# Reworking a minibinder against ETT1

The surface this binder covers on enhancer of translation termination 1 (ETT1), from Yarrowia lipolytica, is mostly helical. Leucines and valines form a greasy patch among charged side chains, with an acidic loop at one edge.

Target sequence: MAKRPLGLNKANKSKKKKLDSAEKAEKAVAKEISPENDESAEPAPALTLDADEEDDMGQLESLYKNWTSSERDSPRILHGVVHECDSLLQKAKGEGLPARFHEIYAASLLDLAEFADKKKPVKKKKVKSDDVAPETSDMFVDAALERVETGLEQYPEDAGLLFVKSRALKQDIDEKMSAVSKEERKETAKKMISQLNKILEVFKLAQKHASTVTPAQLDVVEELIELSGALESVVKQSDISETTLVACEKFYNEILASEKDENTVKKAHRGVGTCKMIVADSLLDLLDDDDEDNDDTVELAKKNLKAAIEHFQKSETDEDGEFMVTLAETMIQYGNLFETESDDQKKWYGEAVKRLRQAQRLGVGKYDEMILELEDD

Starting binder: SKERIRELMKKLLKLLERIEQLAEKIEELAKEGDPETVRRLALRIQELEYRLMLLAFKILRLKRHGSPEEVEELEQEIERLEDEIQKLEEELEQLSKE

Predicted structure:
């Protein structure tokens, strides 16, 4: 029976923290969108006036920079960006705008979706004919997809538009999965799984045209890995997500072969390690208690966990306590595959304890009970 | 058929060990070799590892339900991968003599 430290999975939930903040800002923004009131109150503060009044794209870039440089918790700034995009679109009659315009517009719509309410399948009897219903998250994603495709019609190889397209396609899967009935969920998930590699290929094409990638842009690849796991849990068949997972690992290794930026390289190492850890989990889930050949499957899982630890160690820093917990969990999983009280098991439990203690010193979690259990051999 | 599937998994593990040995040799070659050649070889090894891992999942899924035709397809793919690994081993051996 493998020992899994309690609480380690909770320490990896920083994404939930971001989502909670976005939901709060969305409710505030929804209240400020009054259909018939003239809001002369300041939109997002005029934080920069770097562009002159004849450089409309310069003004848009300045507004967008205010959003991207912020903590991204005030959708009021995004509404200002979208309002400026609408104004520029009106001036140009929808033609003659550069690729960067379409990129900013689509990206801002995607960011707004994080603040919007989910579409409810409930009868909206409370929506009167005079009231404008708030836009839902799926509406923002659909608008972003239309905008990015409009831009790609004129600029089919633009890296910025392709990066935003990959984000939009991934978010569209989330919206479609949340909108289907229980009866349709499994069949829809099967269709969405088949699209994941296509989304990765759009991201790869963007990276090819950009000749580089930032750590923030790599978030889409991590999200594809998470989404593949979520969709697999709905379908409950083990043959579907491994193709995406292995393709993501291959892509991270291509990044490692070509990129030199320290933060991008570290993120790629963490990406490979995460993929290998999930592969090991998937292999171990396929074990059959009655199968005499389990030793070969366990050996393959060990190879993946050892490689995961090696990659994680190449990206380890003294300052990231949450990552220390992730590495410790992987070391414990690896140690669990050795004989009880063996020298190898004690070694890897000891390495994990070192990281758990360091994470506690950095204020990340409380592991005293788990440490006692790991040392009680 | 069950015995053939077991032999496929054992052969796959041996191929992965050969890939690990190739990766170590490429790291040594990286110290003195042409950077473009080293990059090409490293990406080739990763592609082979990718294909082997997908094959491992296919083998595990066929343990109970594999037809003789499906097993034969996997045996042929393993042989193709072994040939590719052997060619890469020969290329690396030639480069280390230079």
């Amino acid at each position: 029976m493998a020992k899994r430290p309690l609480g380690l999975n909770k320490a990896n939930k920083s994404k939930k923290k971001k989502l909670d903040s976005a939901e709060k800002a969305e409710k505030a923004v929804a209240k400020e969108i009054s259909p018939e009131n003239d809001e002369s109150a300041e939109p997002a503060p005029a934080l920069t006036l770097d562009a002159d009044e004849e450089d409309d794209m310069g003004q848009l870039e300045s507004l967008y920079k205010n959003w991207t440089s912020s903590e991204r918790d005030s959708p009021r700034i995004l509404h200002g960006v979208v309002h400026e995009c609408d104004s520029l679109l009106q001036k140009a009659k929808g033609e003659g705008l550069p690729a960067r315009f379409h990129e900013i517009y689509a990206a801002s719509l995607l960011d707004l979706a994080e603040f919007a309410d989910k579409k409810k399948p409930v009868k909206k009897k409370k929506v009167k004919s005079d009231d404008v219903a708030p836009e839902t998250s799926d509406m923002f994603v659909d608008a972003a997809l239309e905008r990015v495709e409009t831009g790609l019609e004129q600029y089919p190889e633009d890296a910025g538009l392709l990066f935003v397209k990959s984000r939009a396609l991934k978010q569209d899967i989330d919206e479609k999965m949340s909108a289907v009935s229980k009866e349709e969920r499994k069949e829809t998930a099967k269709k969405m799984i088949s699209q994941l590699n296509k989304i990765l290929e759009v991201f790869k094409l963007a990276q090819k045209h950009a000749s580089t990638v930032t750590p923030a842009q790599l978030d889409v690849v991590e999200e594809l890995i998470e989404l593949s796991g979520a969709l697999e849990s709905v379908v409950k068949q083990s043959d579907i997500s491994e193709t995406t997972l292995v393709a993501c690992e291959k892509f991270y290794n291509e990044i490692l072969a070509s990129e030199k930026d320290e933060n991008t390289v570290k993120k790629a190492h963490r990406g490979v390690g995460t993929c290998k850890m999930i592969v090991a989990d998937s292999l171990l889930d396929l074990l059959d208690d009655d199968d005499e050949d389990n030793d070969d499957t366990v050996e393959l899982a060990k190879k993946n966990l050892k490689a995961a630890i090696e990659h994680f160690q190449k990206s380890e820093t003294d300052e990231d306590g949450e990552f220390m917990v992730t590495l410790a969990e992987t070391m414990i999983q690896y140690g669990n595959l050795f004989e009880t009280e063996s020298d190898d098991q004690k070694k890897w439990y000891g390495e994990a304890v070192k990281r758990l203690r360091q994470a506690q010193r950095l204020g990340v979690g409380k592991y005293d009970e788990m440490i006692l259990e790991l040392e009680d051999d | 058929s069950k015995e053939r599937i077991r032999e496929l998994m054992k052969k796959l593990l041996k191929l992965l060990e050969r890939i690990e040995q190739l990766a170590e040799k490429i790291e040594e070659l990286a110290k003195e070799g042409d950077p473009e050649t080293v990059r090409r070889l490293a990406l080739r090894i990763q592609e082979l590892e990718y294909r082997l891992m997908l094959l491992a999942f296919k083998i595990l899924r066929l343990k109970r339900h594999g037809s003789p035709e499906e097993v034969e397809e996997l045996e042929q793919e393993i042989e193709r991968l072994e040939d590719e690994i052997q060619k890469l081993e020969e290329e690396l051996e030639q480069l280390s003599k230079e």

Structures and binding outcomes alike are computed rather than measured, and may be mistaken. The binder has 98 residues, so every residue numbered above 200 belongs to the target. Its second helix supplies most of the contacts, helped by the first. Each design is compared with the current lead, the best so far.

1. True or false: glutamate in place of Arg40, with lysine in place of Arg44, costs some binding? False; predicted binding is retained. Neither second-helix position touches the target steadily before or after, which may be why even a charge reversal is tolerated. The starting design remains the lead.

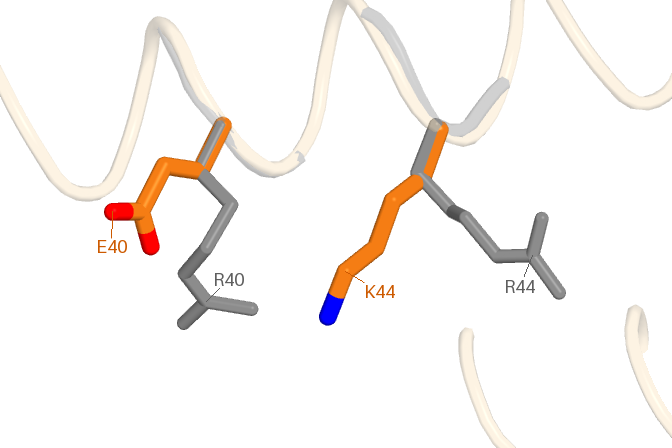
Glutamate replaces Arg40 and lysine replaces Arg44, with old side chains gray and new ones orange; target residues, blue in close-ups, are too distant to appear. Dashes in these pictures mark polar contacts in a single prediction; some don't hold up in repeat predictions, and the text doesn't count them.

2. Is methionine in place of Leu43, along with the same Glu40 and Lys44 swaps, likely to hurt the interaction? No, it is predicted to help slightly, and all three swaps enter the lead. Only Met43 distinguishes this from design 1, yet it merely grazes the target's Glu254 and Ala257, where leucine packs. The contacts don't explain the gain.

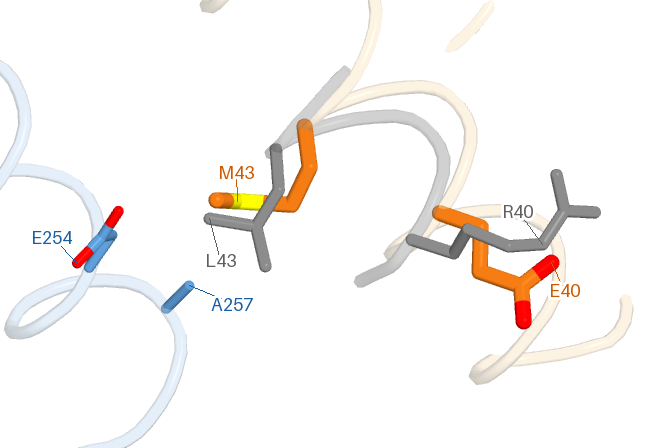
Methionine replaces Leu43 and glutamate replaces Arg40, with target Glu254 and Ala257.

3. Tighter or looser binding with methionine in place of Leu16 and leucine in place of Met43? Looser, by prediction. Met16, on the first helix, rests against the target's Leu300, which leucine only brushes, and Leu43 meets Glu254. However, the binder's Glu49 loses its salt bridge to Lys276 and Tyr50 leaves Lys250, perhaps outweighing the added packing.

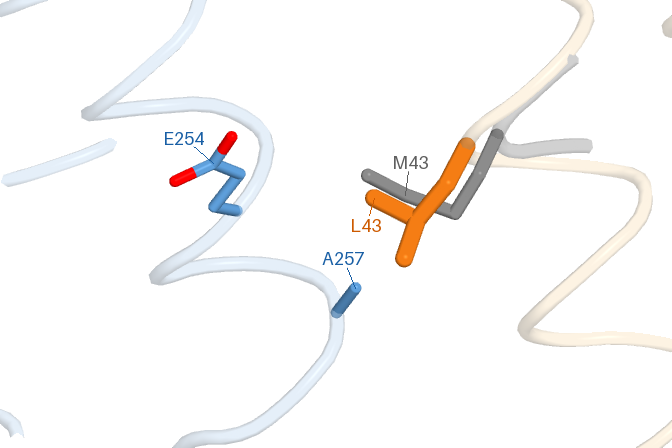
Leucine replaces Met43 beside target Glu254 and Ala257.

4. Will tyrosine in place of Glu20, with leucine in place of Met43, engage the target more strongly? No, about as strongly in the model, so the lead stays. On the first helix, a salt bridge to the target's Lys303 gives way to ring packing against that lysine, possibly an even trade. Leu43 settles against Glu254 and Ala257.

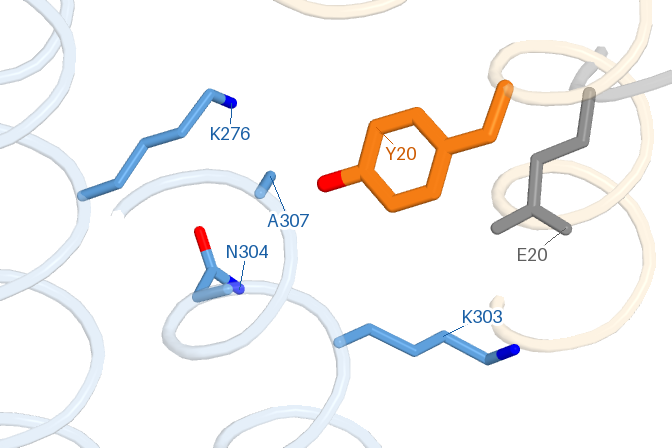
Tyrosine replaces Glu20 near target Lys276, Lys303 and Asn304.

5. Does a design with isoleucine in place of Leu13 and leucine in place of Met43 bind more tightly than the current lead? No, predicted binding is essentially unchanged. Ile13 keeps the first helix against the target's Asp296 and Leu300 but loses Glu299 and Lys303. New hydrogen bonds from the binder's Gln46 and Tyr50 may compensate. Neither swap is kept.

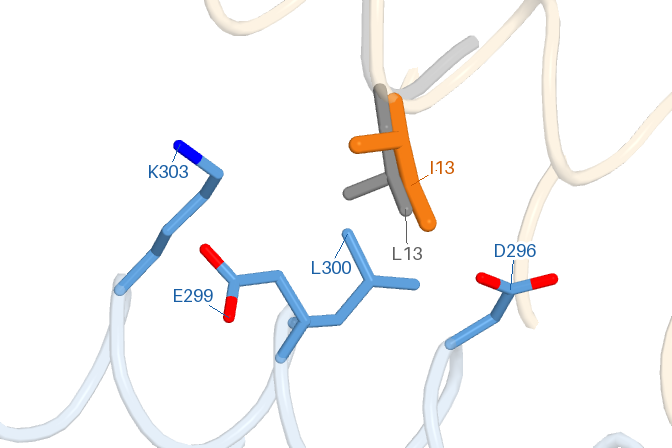
Isoleucine replaces Leu13 near target Asp296, Glu299, Leu300 and Lys303.

6. Is leucine in place of both Met9 and Met43 affinity-enhancing, affinity-reducing or affinity-neutral? Neutral, as computed, and the lead holds. Either side chain at position 9 lies against the target's Asp296, so similar bulk seems sufficient. Nearby, the binder's Arg6 trades a salt bridge with Asp293 for one with Glu292.

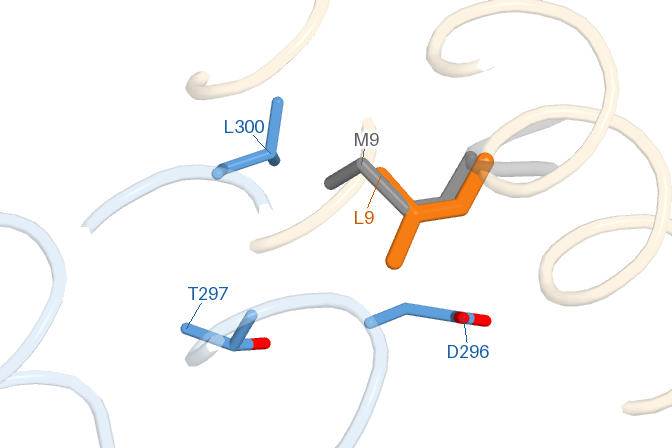
Leucine replaces Met9 near target Asp296, Thr297 and Leu300.

7. True or false: tryptophan in place of Tyr50, with leucine in place of Met43, sacrifices binding? False; predicted binding improves slightly, making this the current lead. Midway along the second helix, Trp50 keeps the target's Val246 and Glu249, gives up Lys250, and hydrogen-bonds to Glu249 instead of Asn253. It is the only difference from design 1, suggesting that its broad ring and NH donor suit this partly greasy, partly acidic spot.

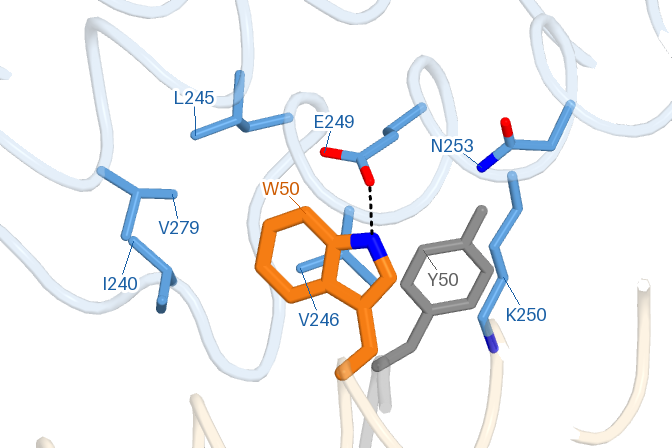
Tryptophan replaces Tyr50 near target Val246, Glu249, Lys250 and Asn253.

8. Would isoleucine in place of Leu43 and tyrosine in place of Trp50 harm the interaction? Yes, the prediction is that they do. Ile43 loses leucine's contact with the target's Glu254, while Tyr50 touches Val246 and Lys250 without the hydrogen bond to Glu249. Either loss could contribute.

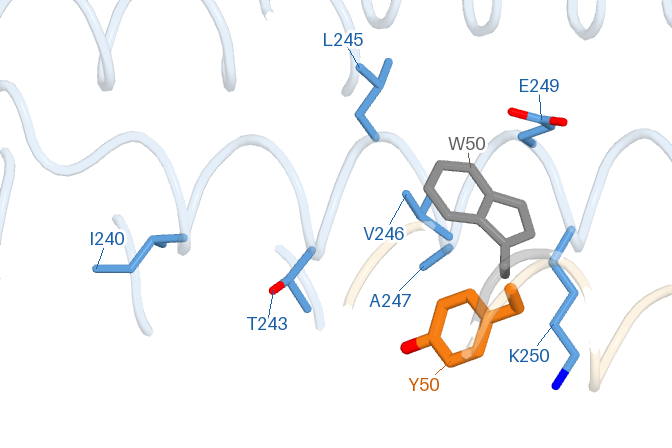
Tyrosine replaces Trp50 near target Val246, Glu249 and Lys250.

9. Tighter or looser with tyrosine in place of Trp50 and methionine in place of Leu54? Looser, the model says. Met54, a helical turn beyond position 50, meets the target's Val246 just as leucine does. Tyr50 also keeps Val246 but loses both packing and hydrogen bonding with Glu249, a plausible cost.

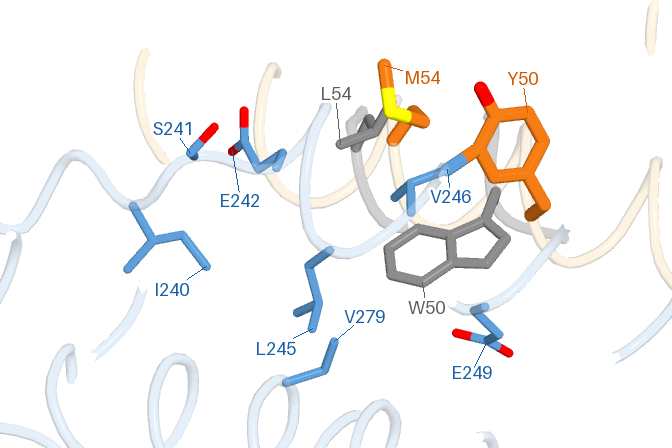
Tyrosine replaces Trp50 and methionine replaces Leu54 near target Val246 and Glu249.

10. Will tyrosine in place of Trp50 and valine in place of Ala56 strengthen the binder's grip? No, the modelled grip weakens. The larger Val56 reaches from the second helix to the target's Leu300, and Tyr50 hydrogen-bonds to Asn253 and the backbone of Glu249 and Lys250. But the binder's Met9 and Leu13 lose contacts, so local gains may come at the first helix's expense.

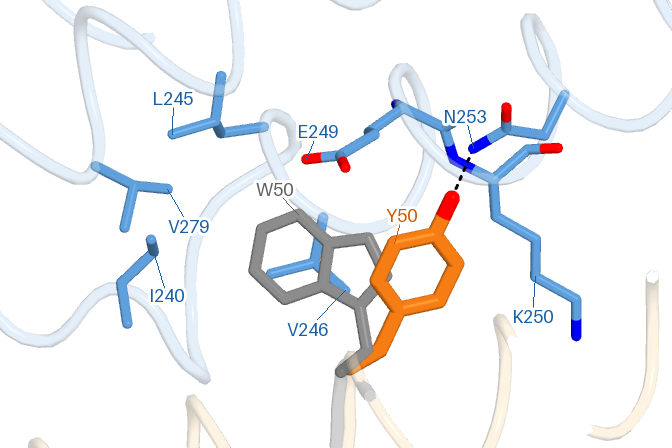
Tyrosine replaces Trp50 near target Glu249, Lys250 and Asn253.

11. Does a design with histidine in place of Gln46 and tyrosine in place of Trp50 bind more tightly than the current lead? Yes, it is predicted to, and it takes over. His46, on the second helix, lies against the target's Asn253 as glutamine does, while Tyr50 meets Val246, Ala247 and Lys250. Only histidine separates this from design 1, so its flat ring may fit better, though its partner is unchanged.

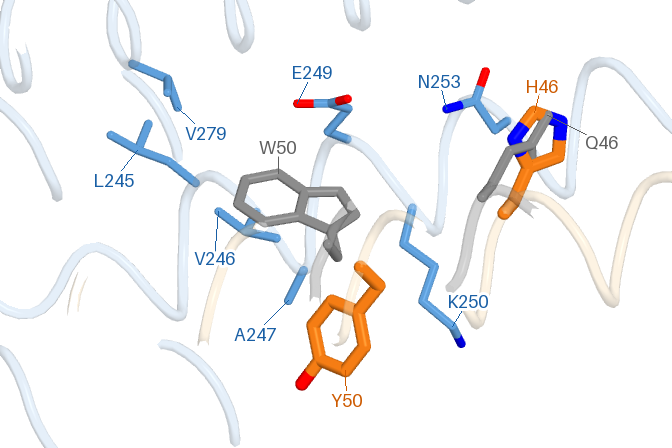
Tyrosine replaces Trp50 and histidine replaces Gln46 near target Val246, Lys250 and Asn253.

12. How should we classify glutamine in place of His46 plus tyrosine in place of Phe57: enhancing, reducing or neutral? Affinity-enhancing, by prediction, and this becomes the lead. Late in the second helix, Tyr57 keeps the target's Ser282, Leu283 and Leu286 but exchanges Glu242 and Val279 for Ile240. The binder shifts, bringing Tyr50 against Leu245 and Glu249, while Gln46 still meets Asn253. Tyr57 is the sole difference from design 1; its hydroxyl may favor the new seating, though it shows no hydrogen bond to the target.

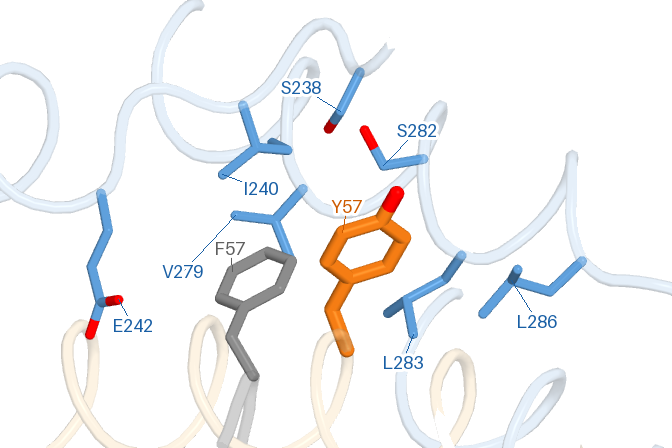
Tyrosine replaces Phe57 near target Ile240, Ser282, Leu283 and Leu286.

13. True or false: methionine in place of Ala42 and phenylalanine in place of Tyr57 cost binding? True, and the predicted loss is large. Position 42 makes no lasting target contact either way. Phe57 returns from Ile240 to Glu242 and Val279, the binder shifts, and Tyr50 loses Leu245 and a hydrogen bond to the backbone of Cys275. The missing hydroxyl seems the likelier cause.

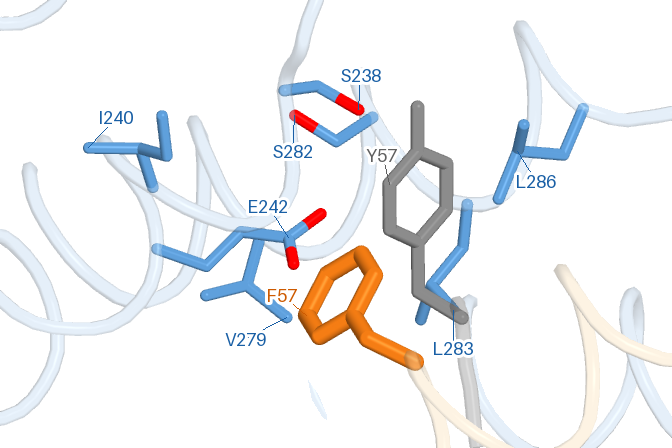
Phenylalanine replaces Tyr57 near target Ile240, Glu242 and Val279.

14. Are phenylalanine in place of Tyr57 and arginine in place of Lys58 likely to hurt? Yes, badly, according to the prediction. Lys58 forms a salt bridge with the target's Glu242, whereas arginine, despite its matching charge, finds no steady partner. Phe57 again leaves Ile240 and the binder moves, so arginine's own effect is unclear.

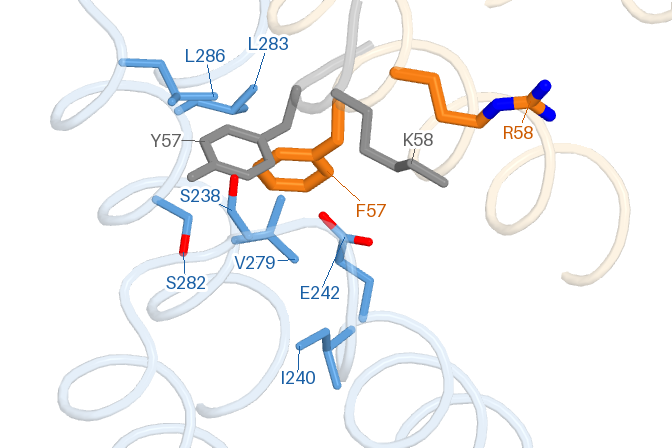
Phenylalanine replaces Tyr57 and arginine replaces Lys58 near target Ile240 and Glu242.

15. Tighter or looser with isoleucine in place of Met9 and phenylalanine in place of Tyr57? Far looser, as modelled. Ile9 sits against the target's Asp296, which methionine only skims in the lead, but Phe57 loses Ile240 and Leu286 as the binder shifts. Extra first-helix contact apparently cannot make up for an unsettled second helix.

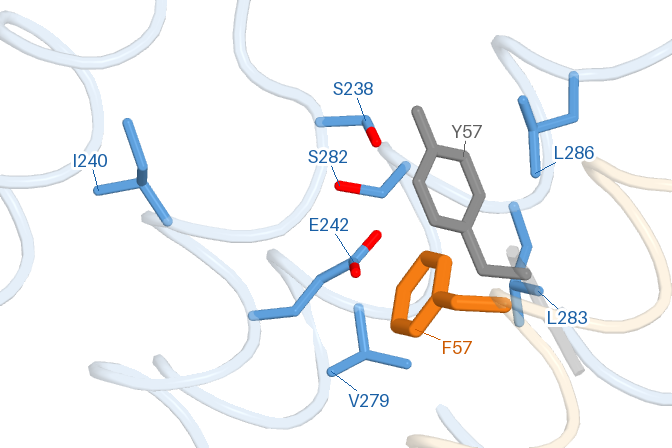
Phenylalanine replaces Tyr57 near target Ile240, Val279 and Leu286.

16. Will tyrosine in place of Leu54 and phenylalanine in place of Tyr57 engage the target more strongly? No, much less strongly, by prediction. Leu54 nestles among the target's Ile240, Glu242, Leu245 and Val279; tyrosine, perhaps too bulky, only brushes Asp239 and Ile240. Phe57 also loses Ile240, so the swaps' effects cannot be separated.

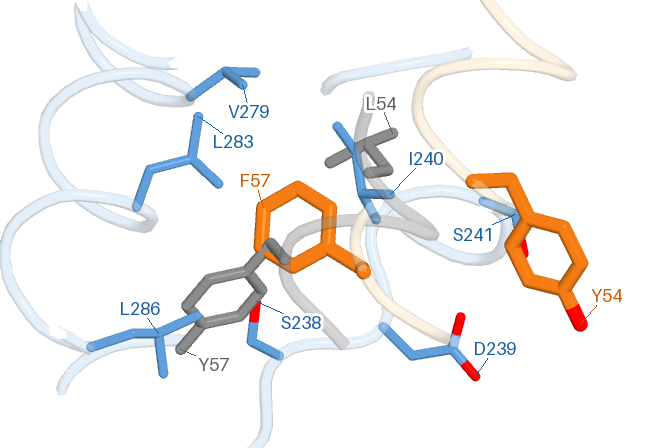
Phenylalanine replaces Tyr57 and tyrosine replaces Leu54 near target Asp239, Ile240 and Val279.

17. Does a design with isoleucine in place of Leu12 and phenylalanine in place of Tyr57 bind more tightly than the current lead? No, predicted binding is far weaker. Neither residue at first-helix position 12 touches the target steadily. Phe57 leaves Ile240, the binder shifts and Tyr50 loses Leu245, again pointing to position 57.

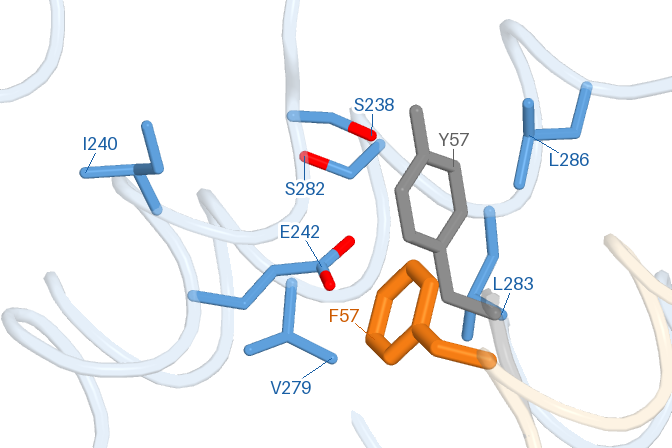
Phenylalanine replaces Tyr57 near target Ile240, Glu242 and Leu283.

The best overall is design 12, predicted to bind far better than the start, with a confidently modelled interface. It carries Glu40, Lys44 and Tyr57, of which only Tyr57 steadily touches the target.

Final binder: SKERIRELMKKLLKLLERIEQLAEKIEELAKEGDPETVRELALKIQELEYRLMLLAYKILRLKRHGSPEEVEELEQEIERLEDEIQKLEEELEQLSKE

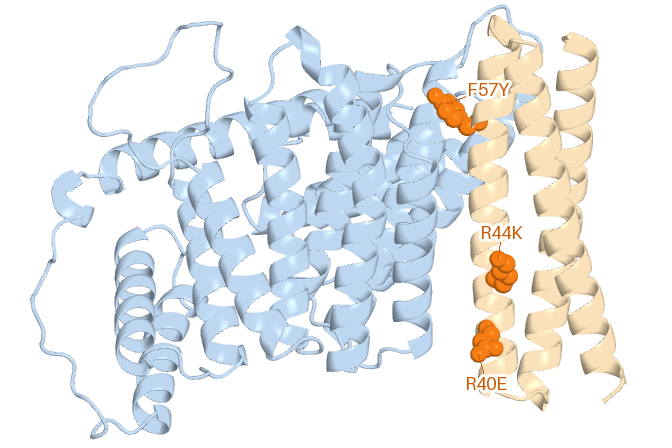
The final complex, with the target pale blue, the binder pale orange and side chains that differ from the start as orange spheres.

What does this target want? The predictions favor a second helix that covers the greasy patch with tyrosine at 57 against Ile240, Leu283 and Leu286, leucine at 54 among Ile240, Leu245 and Val279, and a hydrogen-bonding aromatic at 50, where tyrosine reaches the backbone of Cys275. Around that core, the best model pairs opposite charges: the binder's Arg6, Glu20, Glu47, Lys58 and Lys63 meet Glu292, Lys303, Lys250, Glu242 and Asp293, respectively. Met43, Trp50 and His46 each look helpful alongside Phe57 but are untested with Tyr57.

Above all, the predictions argue against returning to phenylalanine at 57, since every design that does so fares far worse. They also give little reason to chase extra packing on Leu300 from positions 16 or 56, where a new contact comes with losses elsewhere.